# Fitting a helical minibinder to flavodoxin

A tyrosine sits on a loop of bacterial flavodoxin, offering a binder both an aromatic ring to lean against and a hydroxyl for hydrogen bonding. The surrounding site is made largely of loops and is rich in aspartate and glutamate.

Target sequence: MANVGIFFGSDTGNTEKVAVMIASRLGLEAQDIAGLSHDIFDAYDLLILGTPTANYGEMQPDWDYFVPELEEADLTGKKVALFGLGDQIDYPDSYLDAMGDLADLVMQAGGELIGQWPAEGYQFNDSRAFRDGRFIGLALDEDRQPELTEDRVATWLASLGL

Starting binder, 80 residues: GRRGRGSRRQLREQKREYLENEAPELKERIEEKKERMQELREKAKNHPENREKTRAEAKRVRRQYAELMDEAYRRVEAAQ

Co-folded model of the target and the binder:
Amino acid sequence: MANVGIFFGSDTGNTEKVAVMIASRLGLEAQDIAGLSHDIFDAYDLLILGTPTANYGEMQPDWDYFVPELEEADLTGKKVALFGLGDQIDYPDSYLDAMGDLADLVMQAGGELIGQWPAEGYQFNDSRAFRDGRFIGLALDEDRQPELTEDRVATWLASLGL
Amino acid sequence: GRRGRGSRRQLREQKREYLENEAPELKERIEEKKERMQELREKAKNHPENREKTRAEAKRVRRQYAELMDEAYRRVEAAQ
């Protein structure tokens, strides 16, 4: 049985709400990334990491503060599933860019990205998280499609074998 | 390698330049919120007995930071 860790950075609370929903479904707790060091990841075989994207691709401040920790981390042997929140209508040219930036950091640290997600049902123009015809993680939009979040999360977790 | 990159990275650079050259008071307010967030991260680490209260204050400061960042971008967009 894999040890699963769930971590998020959140400004307005929507990313935290989704992280808590995921954790509740798995019988686990979601942890705020604020103030942690990368050593916290050592205990887990699978990391579920959540981040919003603000404005034209701004990284959430606690994730941004954590970047040096990720640059020092060794995630070799770990699987990492990402979820991202953004507004695909107001920011269609940078939808989920912060999730894409987080994905790059995870891969640089040696982590294996899993949980790619299809683009059907989305209305965006460009995203750093959209690669080779799919999102590199679960794509969510609490501003435009909040009614879809619960089903998207459930489907995604099932696809991860959870 | 470039994958799924949008053209909007220029707006973040324009915002940085705008804050430096045209809106130093707004830049200062944004930096004050970033400093406050760092103080709260240290407080949470050093005083775990107050963690819930410290996290509640951090959420308030993060919302204030987000509002200032939105204002910065509104000013940059108005100048386009």

The structures and binding effects described here, however plausible, are computed predictions and not measurements.

The binder's first helix lies against target Y56, E58 and D93. Its second meets target P61, D62 and Y65, while its third runs from target E16 and D11 back to Y56. Each mutant is built on the baseline, the best design so far, and its substitutions carry forward only if it outranks that baseline.

## 1. K59Q and Y73F

With K59Q and Y73F, predicted binding is greatly reduced. In the third helix, binder K59 forms a salt bridge with target E16, while binder Y73 rests against target N55 and Y56 and hydrogen-bonds to E58. Glutamine removes the charge and phenylalanine the hydroxyl. Either loss could matter, but the mutant has no reliable modelled position to inspect.

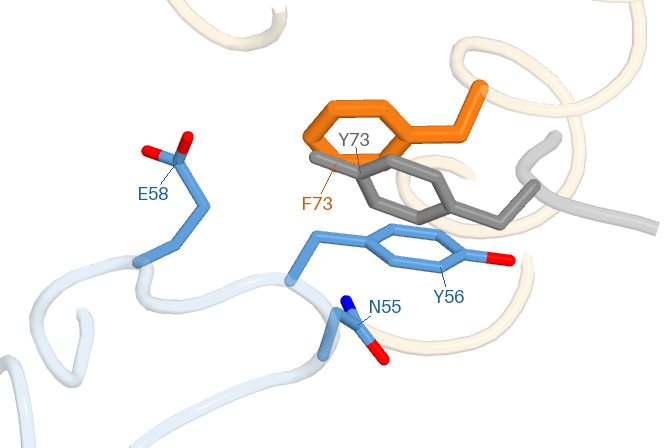
Binder Y73F beside target N55, Y56 and E58, with the old side chain gray, the new one orange and target residues blue. Here and below, any dashes link polar atoms that lie close in one sampled model; the text goes by what most predictions agree on, which may be fewer bonds.

## 2. R3G and A44L

R3G with A44L is expected to give a stronger binder. Binder position 3, in a loop, makes no lasting target contact before or after. In the second helix, leucine at 44 reaches target A34, which alanine does not. This added nonpolar contact is a plausible explanation, although neither substitution is tested alone. Both enter the baseline.

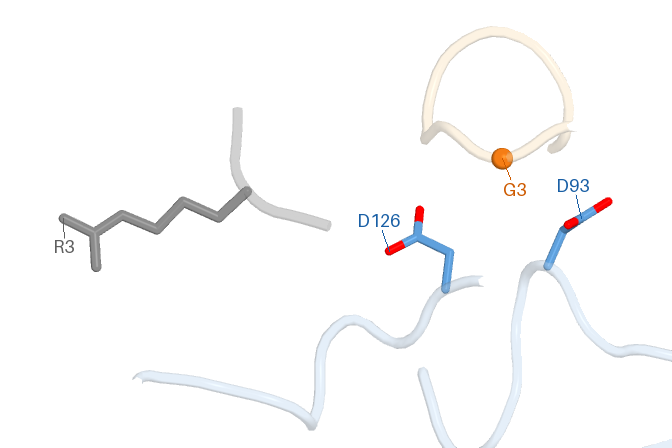
Binder R3G with target D93 and D126, the old binder superimposed on the new pose.

## 3. L11R and K59M

Predicted binding is reduced by L11R and K59M. Binder position 11 lies against target Y56 as either leucine or arginine. Methionine at 59 touches target G13 and E16 but cannot keep the lysine's salt bridge. Binder R62 gains contact with target D62, yet the extra packing may be poor compensation for a lost charge pair.

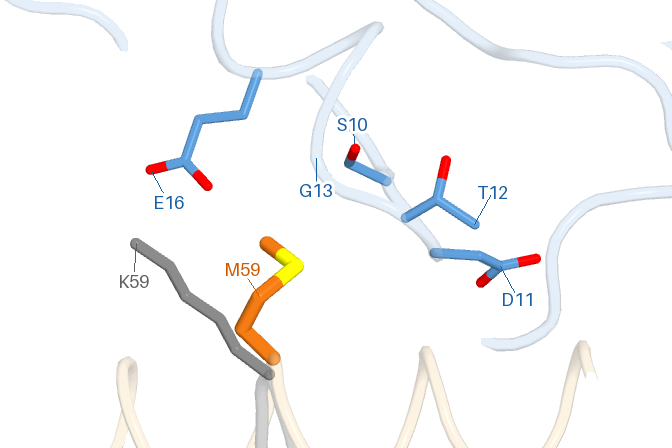
Binder K59M with target S10, D11, T12, G13 and E16.

## 4. M37R and E42D

The M37R, E42D mutant is expected to be a much weaker binder. In the baseline's second helix, M37 sits against target P61, whereas E42 only grazes target Y65. The mutant cannot be placed with confidence. A charged group facing the nonpolar proline ring seems the likelier problem, though aspartate also tends to destabilize helices.

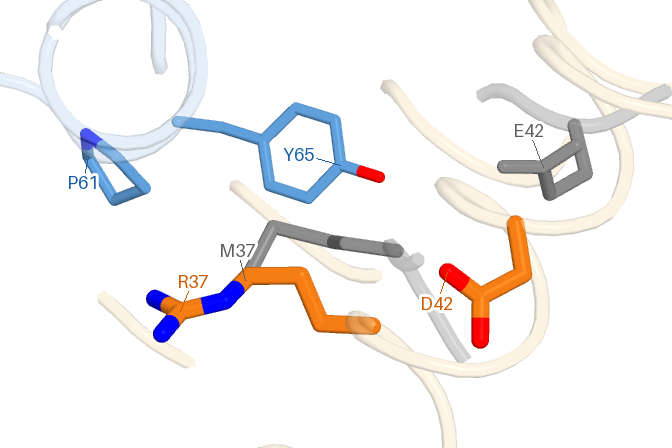
Binder M37R and E42D with target P61 and Y65.

## 5. R12E and K45T

R12E and K45T sharply reduce predicted binding. Binder R12 donates a hydrogen bond to the backbone of target Y56, and binder K45 just brushes target G35. Glutamate cannot donate that bond and would bring negative charge near target E58. This remains an inference, since no dependable complex emerges.

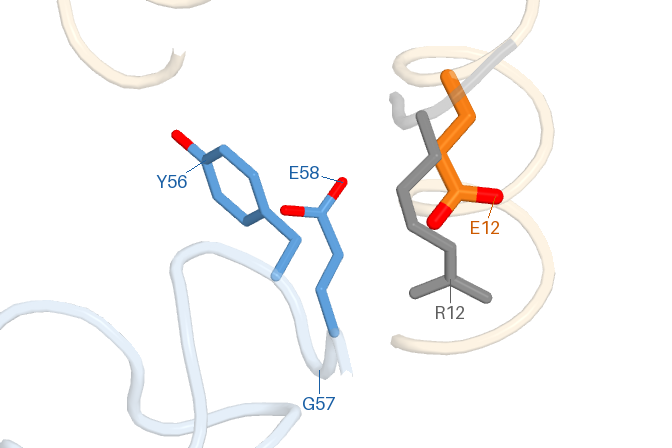
Binder R12E beside target Y56, G57 and E58.

## 6. Y73Q and E77L

A weaker binder is expected from Y73Q and E77L. The ring of binder Y73 spans target N55, Y56 and E58 and hydrogen-bonds to E58, whereas glutamine touches and bonds to Y56 alone. Leucine at 77 gives up the glutamate's hydrogen bond to target Y56 and scarcely reaches it. Among other shifts, binder K15 trades its salt bridge with target E58 for a hydrogen bond to N55. Together these suggest a looser hold on the tyrosine loop.

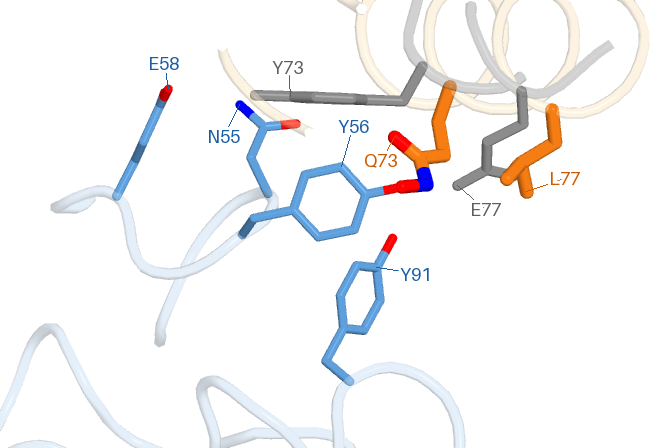
Binder Y73Q and E77L with target N55, Y56, E58 and Y91.

## 7. R41Y and R62Q

Combining R41Y with R62Q reduces predicted binding. Both binder arginines form salt bridges with target D62, and R62 also pairs with target D32 and bonds to the backbone of S10. The replacements still hydrogen-bond to target D62, and the tyrosine adds contact with A34, but neither is charged. The bridge from binder K59 to target E16 also disappears. This acidic patch appears to prefer positive partners.

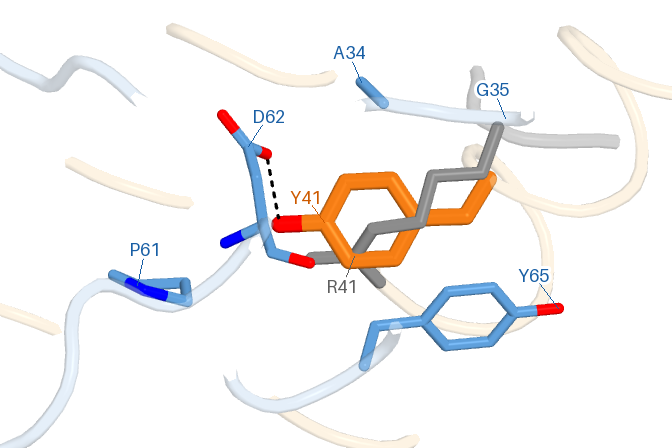
Binder R41Y among target A34, G35, P61, D62 and Y65.

## 8. R8A and R62Q

For R8A with R62Q, predicted binding is greatly reduced. Binder R8, in the first helix, contacts target D93 and S94 and forms salt bridges with D97 and D126, while binder R62 engages target D32 and D62. The mutant thus loses positive charge at separate acidic patches. Its placement is uncertain, and this pair alone cannot show which loss matters.

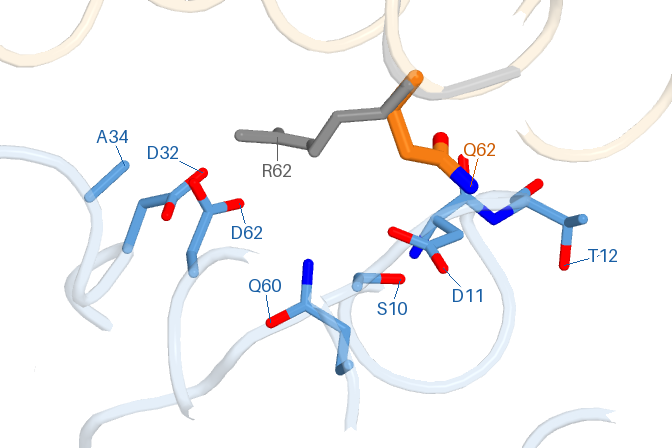
Binder R62Q with target S10, D11, D32 and D62, the mutant overlaid on the earlier design's pose.

## 9. R12T and L44W

R12T and L44W are expected to make a far weaker binder. Threonine is probably too short to keep the bond from binder R12 to the backbone of target Y56. Tryptophan may be too bulky where binder L44 meets target A34. Without a trustworthy bound structure, both explanations stay open.

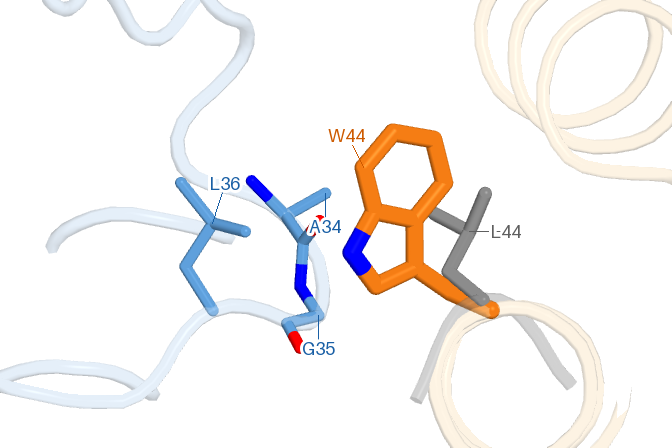
Binder L44W with target A34, G35 and L36, the mutant overlaid on the earlier design's pose.

## 10. K15S and K45T

Predicted binding falls steeply with K15S and K45T. Serine cannot replace the salt bridge from binder K15 to target E58, and no convincing bound arrangement is found. Binder K45 has only a marginal contact with target G35, but threonine is a poor helix former and also appears in mutant 5, so it may share the blame.

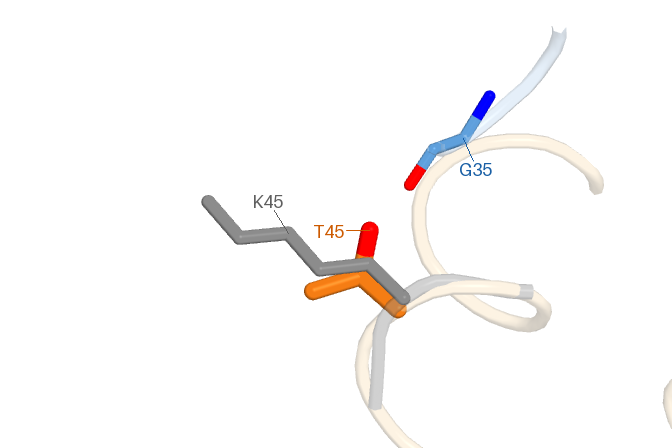
Binder K45T near target G35, the mutant overlaid on the earlier design's pose.

## 11. R2E and R8A

With R2E and R8A, predicted binding is greatly improved. Binder position 2 loses only a glancing contact with target D93. Alanine at 8 gives up the arginine's salt bridges and settles against target Y56, while binder R5 gains a bridge to target D97. A small side chain may fit the tyrosine better while a neighbor supplies the charge.

Since R8A is tolerated here, R62Q looks the likelier cause of the drop in mutant 8, although R2E could be compensating. R2E and R8A both join the baseline.

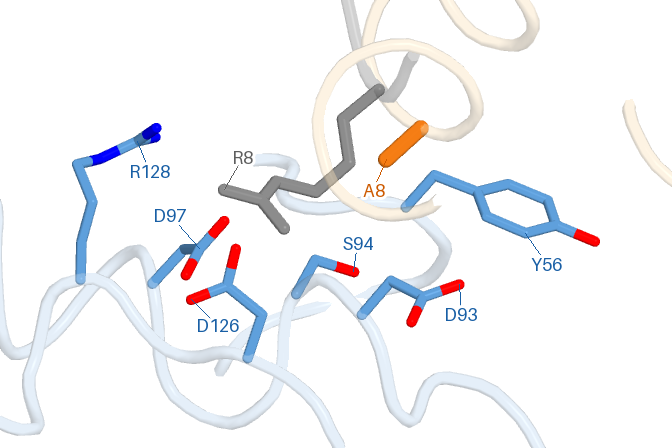
Binder R8A with target Y56, D93, S94, D97, D126 and R128.

## 12. L11M and R55H

The mutant carrying L11M and R55H is expected to be a stronger binder. Flexible methionine at binder position 11 maintains the contact with target Y56. In the third helix, histidine at 55 rests against target D32, where arginine only skims D32 and A34. A closer fit at either position could explain the gain, and both substitutions carry forward.

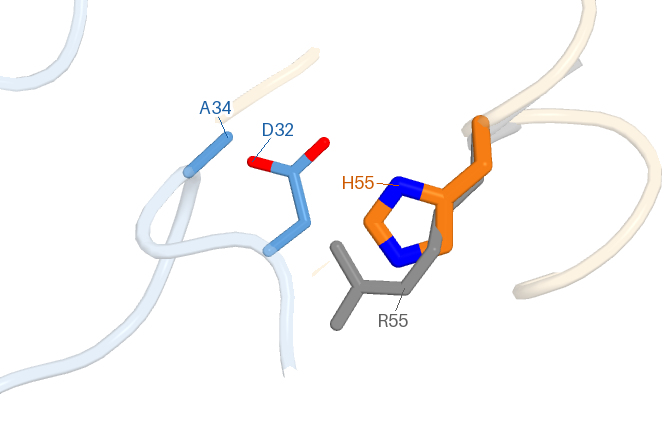
Binder R55H beside target D32 and A34.

## 13. Q38M and A66L

Predicted binding is reduced when Q38M accompanies A66L. Methionine at binder position 38 stays against target Y65 but loses the glutamine's hydrogen bond. Leucine at 66 presses on target D11, which alanine hardly touches, and may shield that carboxylate from water without offering a polar partner. Farther away, binder R5 loses its bridge to target D97.

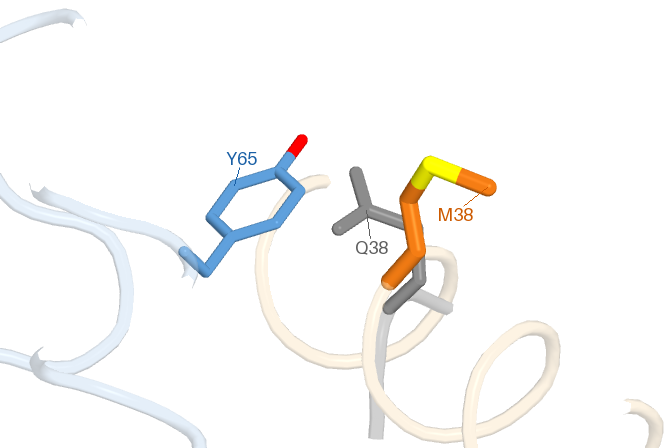
Binder Q38M beside target Y65.

## 14. L44W and E77W

A much weaker binder is expected from L44W and E77W. Large rings replace the leucine against target A34 and the glutamate that hydrogen-bonds to target Y56, and the complex can no longer be modelled reliably. As in mutant 9, crowding at binder position 44 is plausible, but L44W again comes with another substitution.

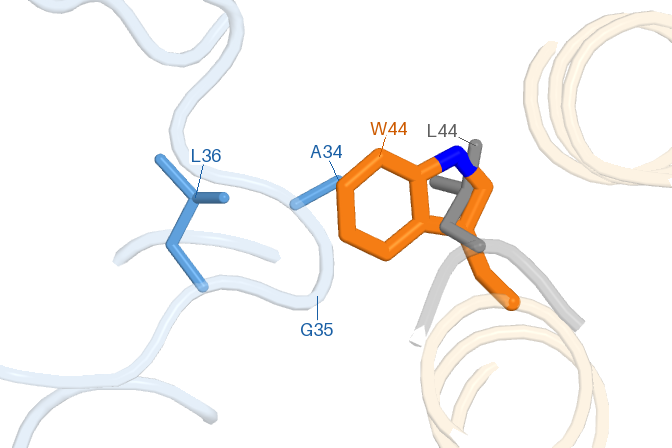
Binder L44W with target A34, G35 and L36.

## 15. R5Y and R41L

R5Y together with R41L reduces predicted binding. Binder R5 forms salt bridges with target D97 and D126, whereas tyrosine finds no stable contact. Leucine at 41 lies against target A34, D62 and Y65 but forfeits the bridge to D62 and the bond to the P61 backbone. New links, from binder E42 to target Y65 and binder K45 to target E69, apparently fail to make up the difference.

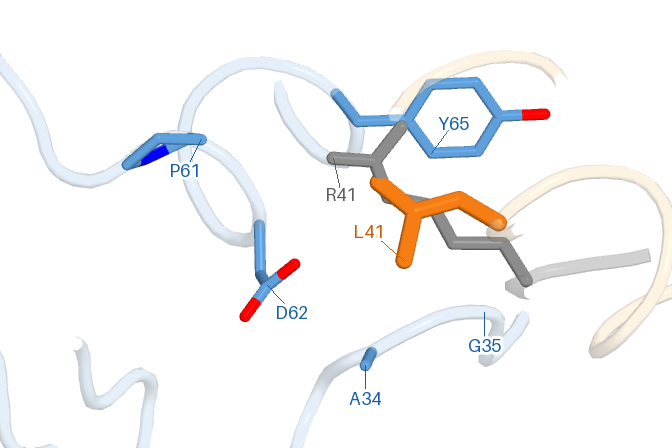
Binder R41L among target A34, G35, P61, D62 and Y65.

## 16. R41Y and M69R

With R41Y and M69R, predicted binding is greatly reduced. Tyrosine at binder position 41 again replaces the salt bridge to target D62 with a hydrogen bond. Arginine at 69 keeps the methionine's contact with target E58, adding a bridge to D11 and a hydrogen bond to N55. Elsewhere, binder R5 loses its bridge to target D97 and binder Q38 its bond to target Y65. This mixture of gains and losses does not readily explain so large a drop.

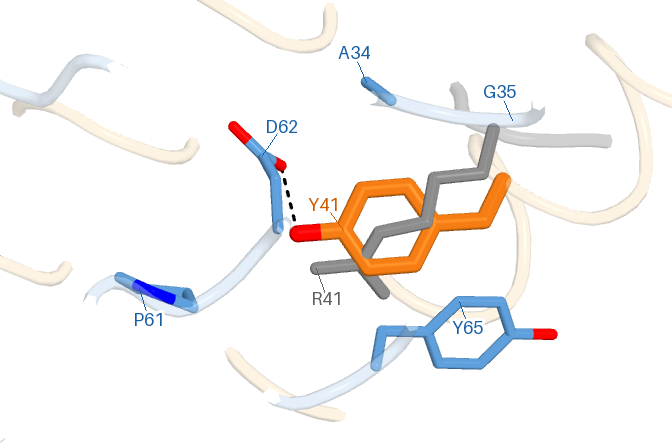
Binder R41Y with target A34, G35, P61, D62 and Y65.

## What flavodoxin asks of a binder

Mutant 12 ranks best overall, with predicted binding much improved over the start. It carries R2E, R3G, R8A, L11M, A44L and R55H.

Final sequence: GEGGRGSARQMREQKREYLENEAPELKERIEEKKERMQELREKLKNHPENREKTHAEAKRVRRQYAELMDEAYRRVEAAQ

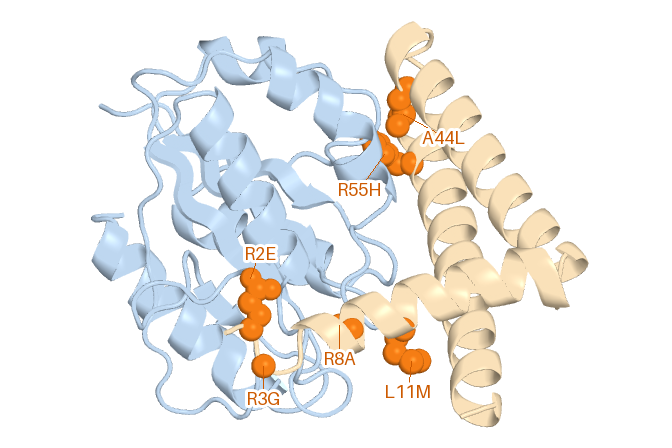
The whole final complex, with the target pale blue, the binder pale orange and side chains that differ from the start as orange spheres.

Because substitutions come in pairs, preferences at single positions are inferences. The predictions favor enclosing target Y56 with a small residue at binder position 8, a flexible nonpolar one at 11 and tyrosine at 73, supported by hydrogen bonds from binder R12 and E77.

Across the acidic surface, they favor positive side chains with specific partners: binder R5 for target D97 and D126, K15 for target E58, K59 for target E16, and R41 and R62 for target D62. Moderate nonpolar side chains suit binder positions 37 and 44, facing target P61 and A34. Glutamine at 38 supplies a hydrogen bond to target Y65, and histidine at 55 fits against target D32.

The predictions disfavor neutralizing those salt bridges, removing hydrogen bonds around the tyrosine loop, or placing tryptophan at binder position 44. They also give no general reward for positive charge, since mutants with arginine at binder position 11, 37 or 69 all rank lower. The favored binder keeps its established charge pairs and fills the spaces between them with modestly sized, uncharged side chains.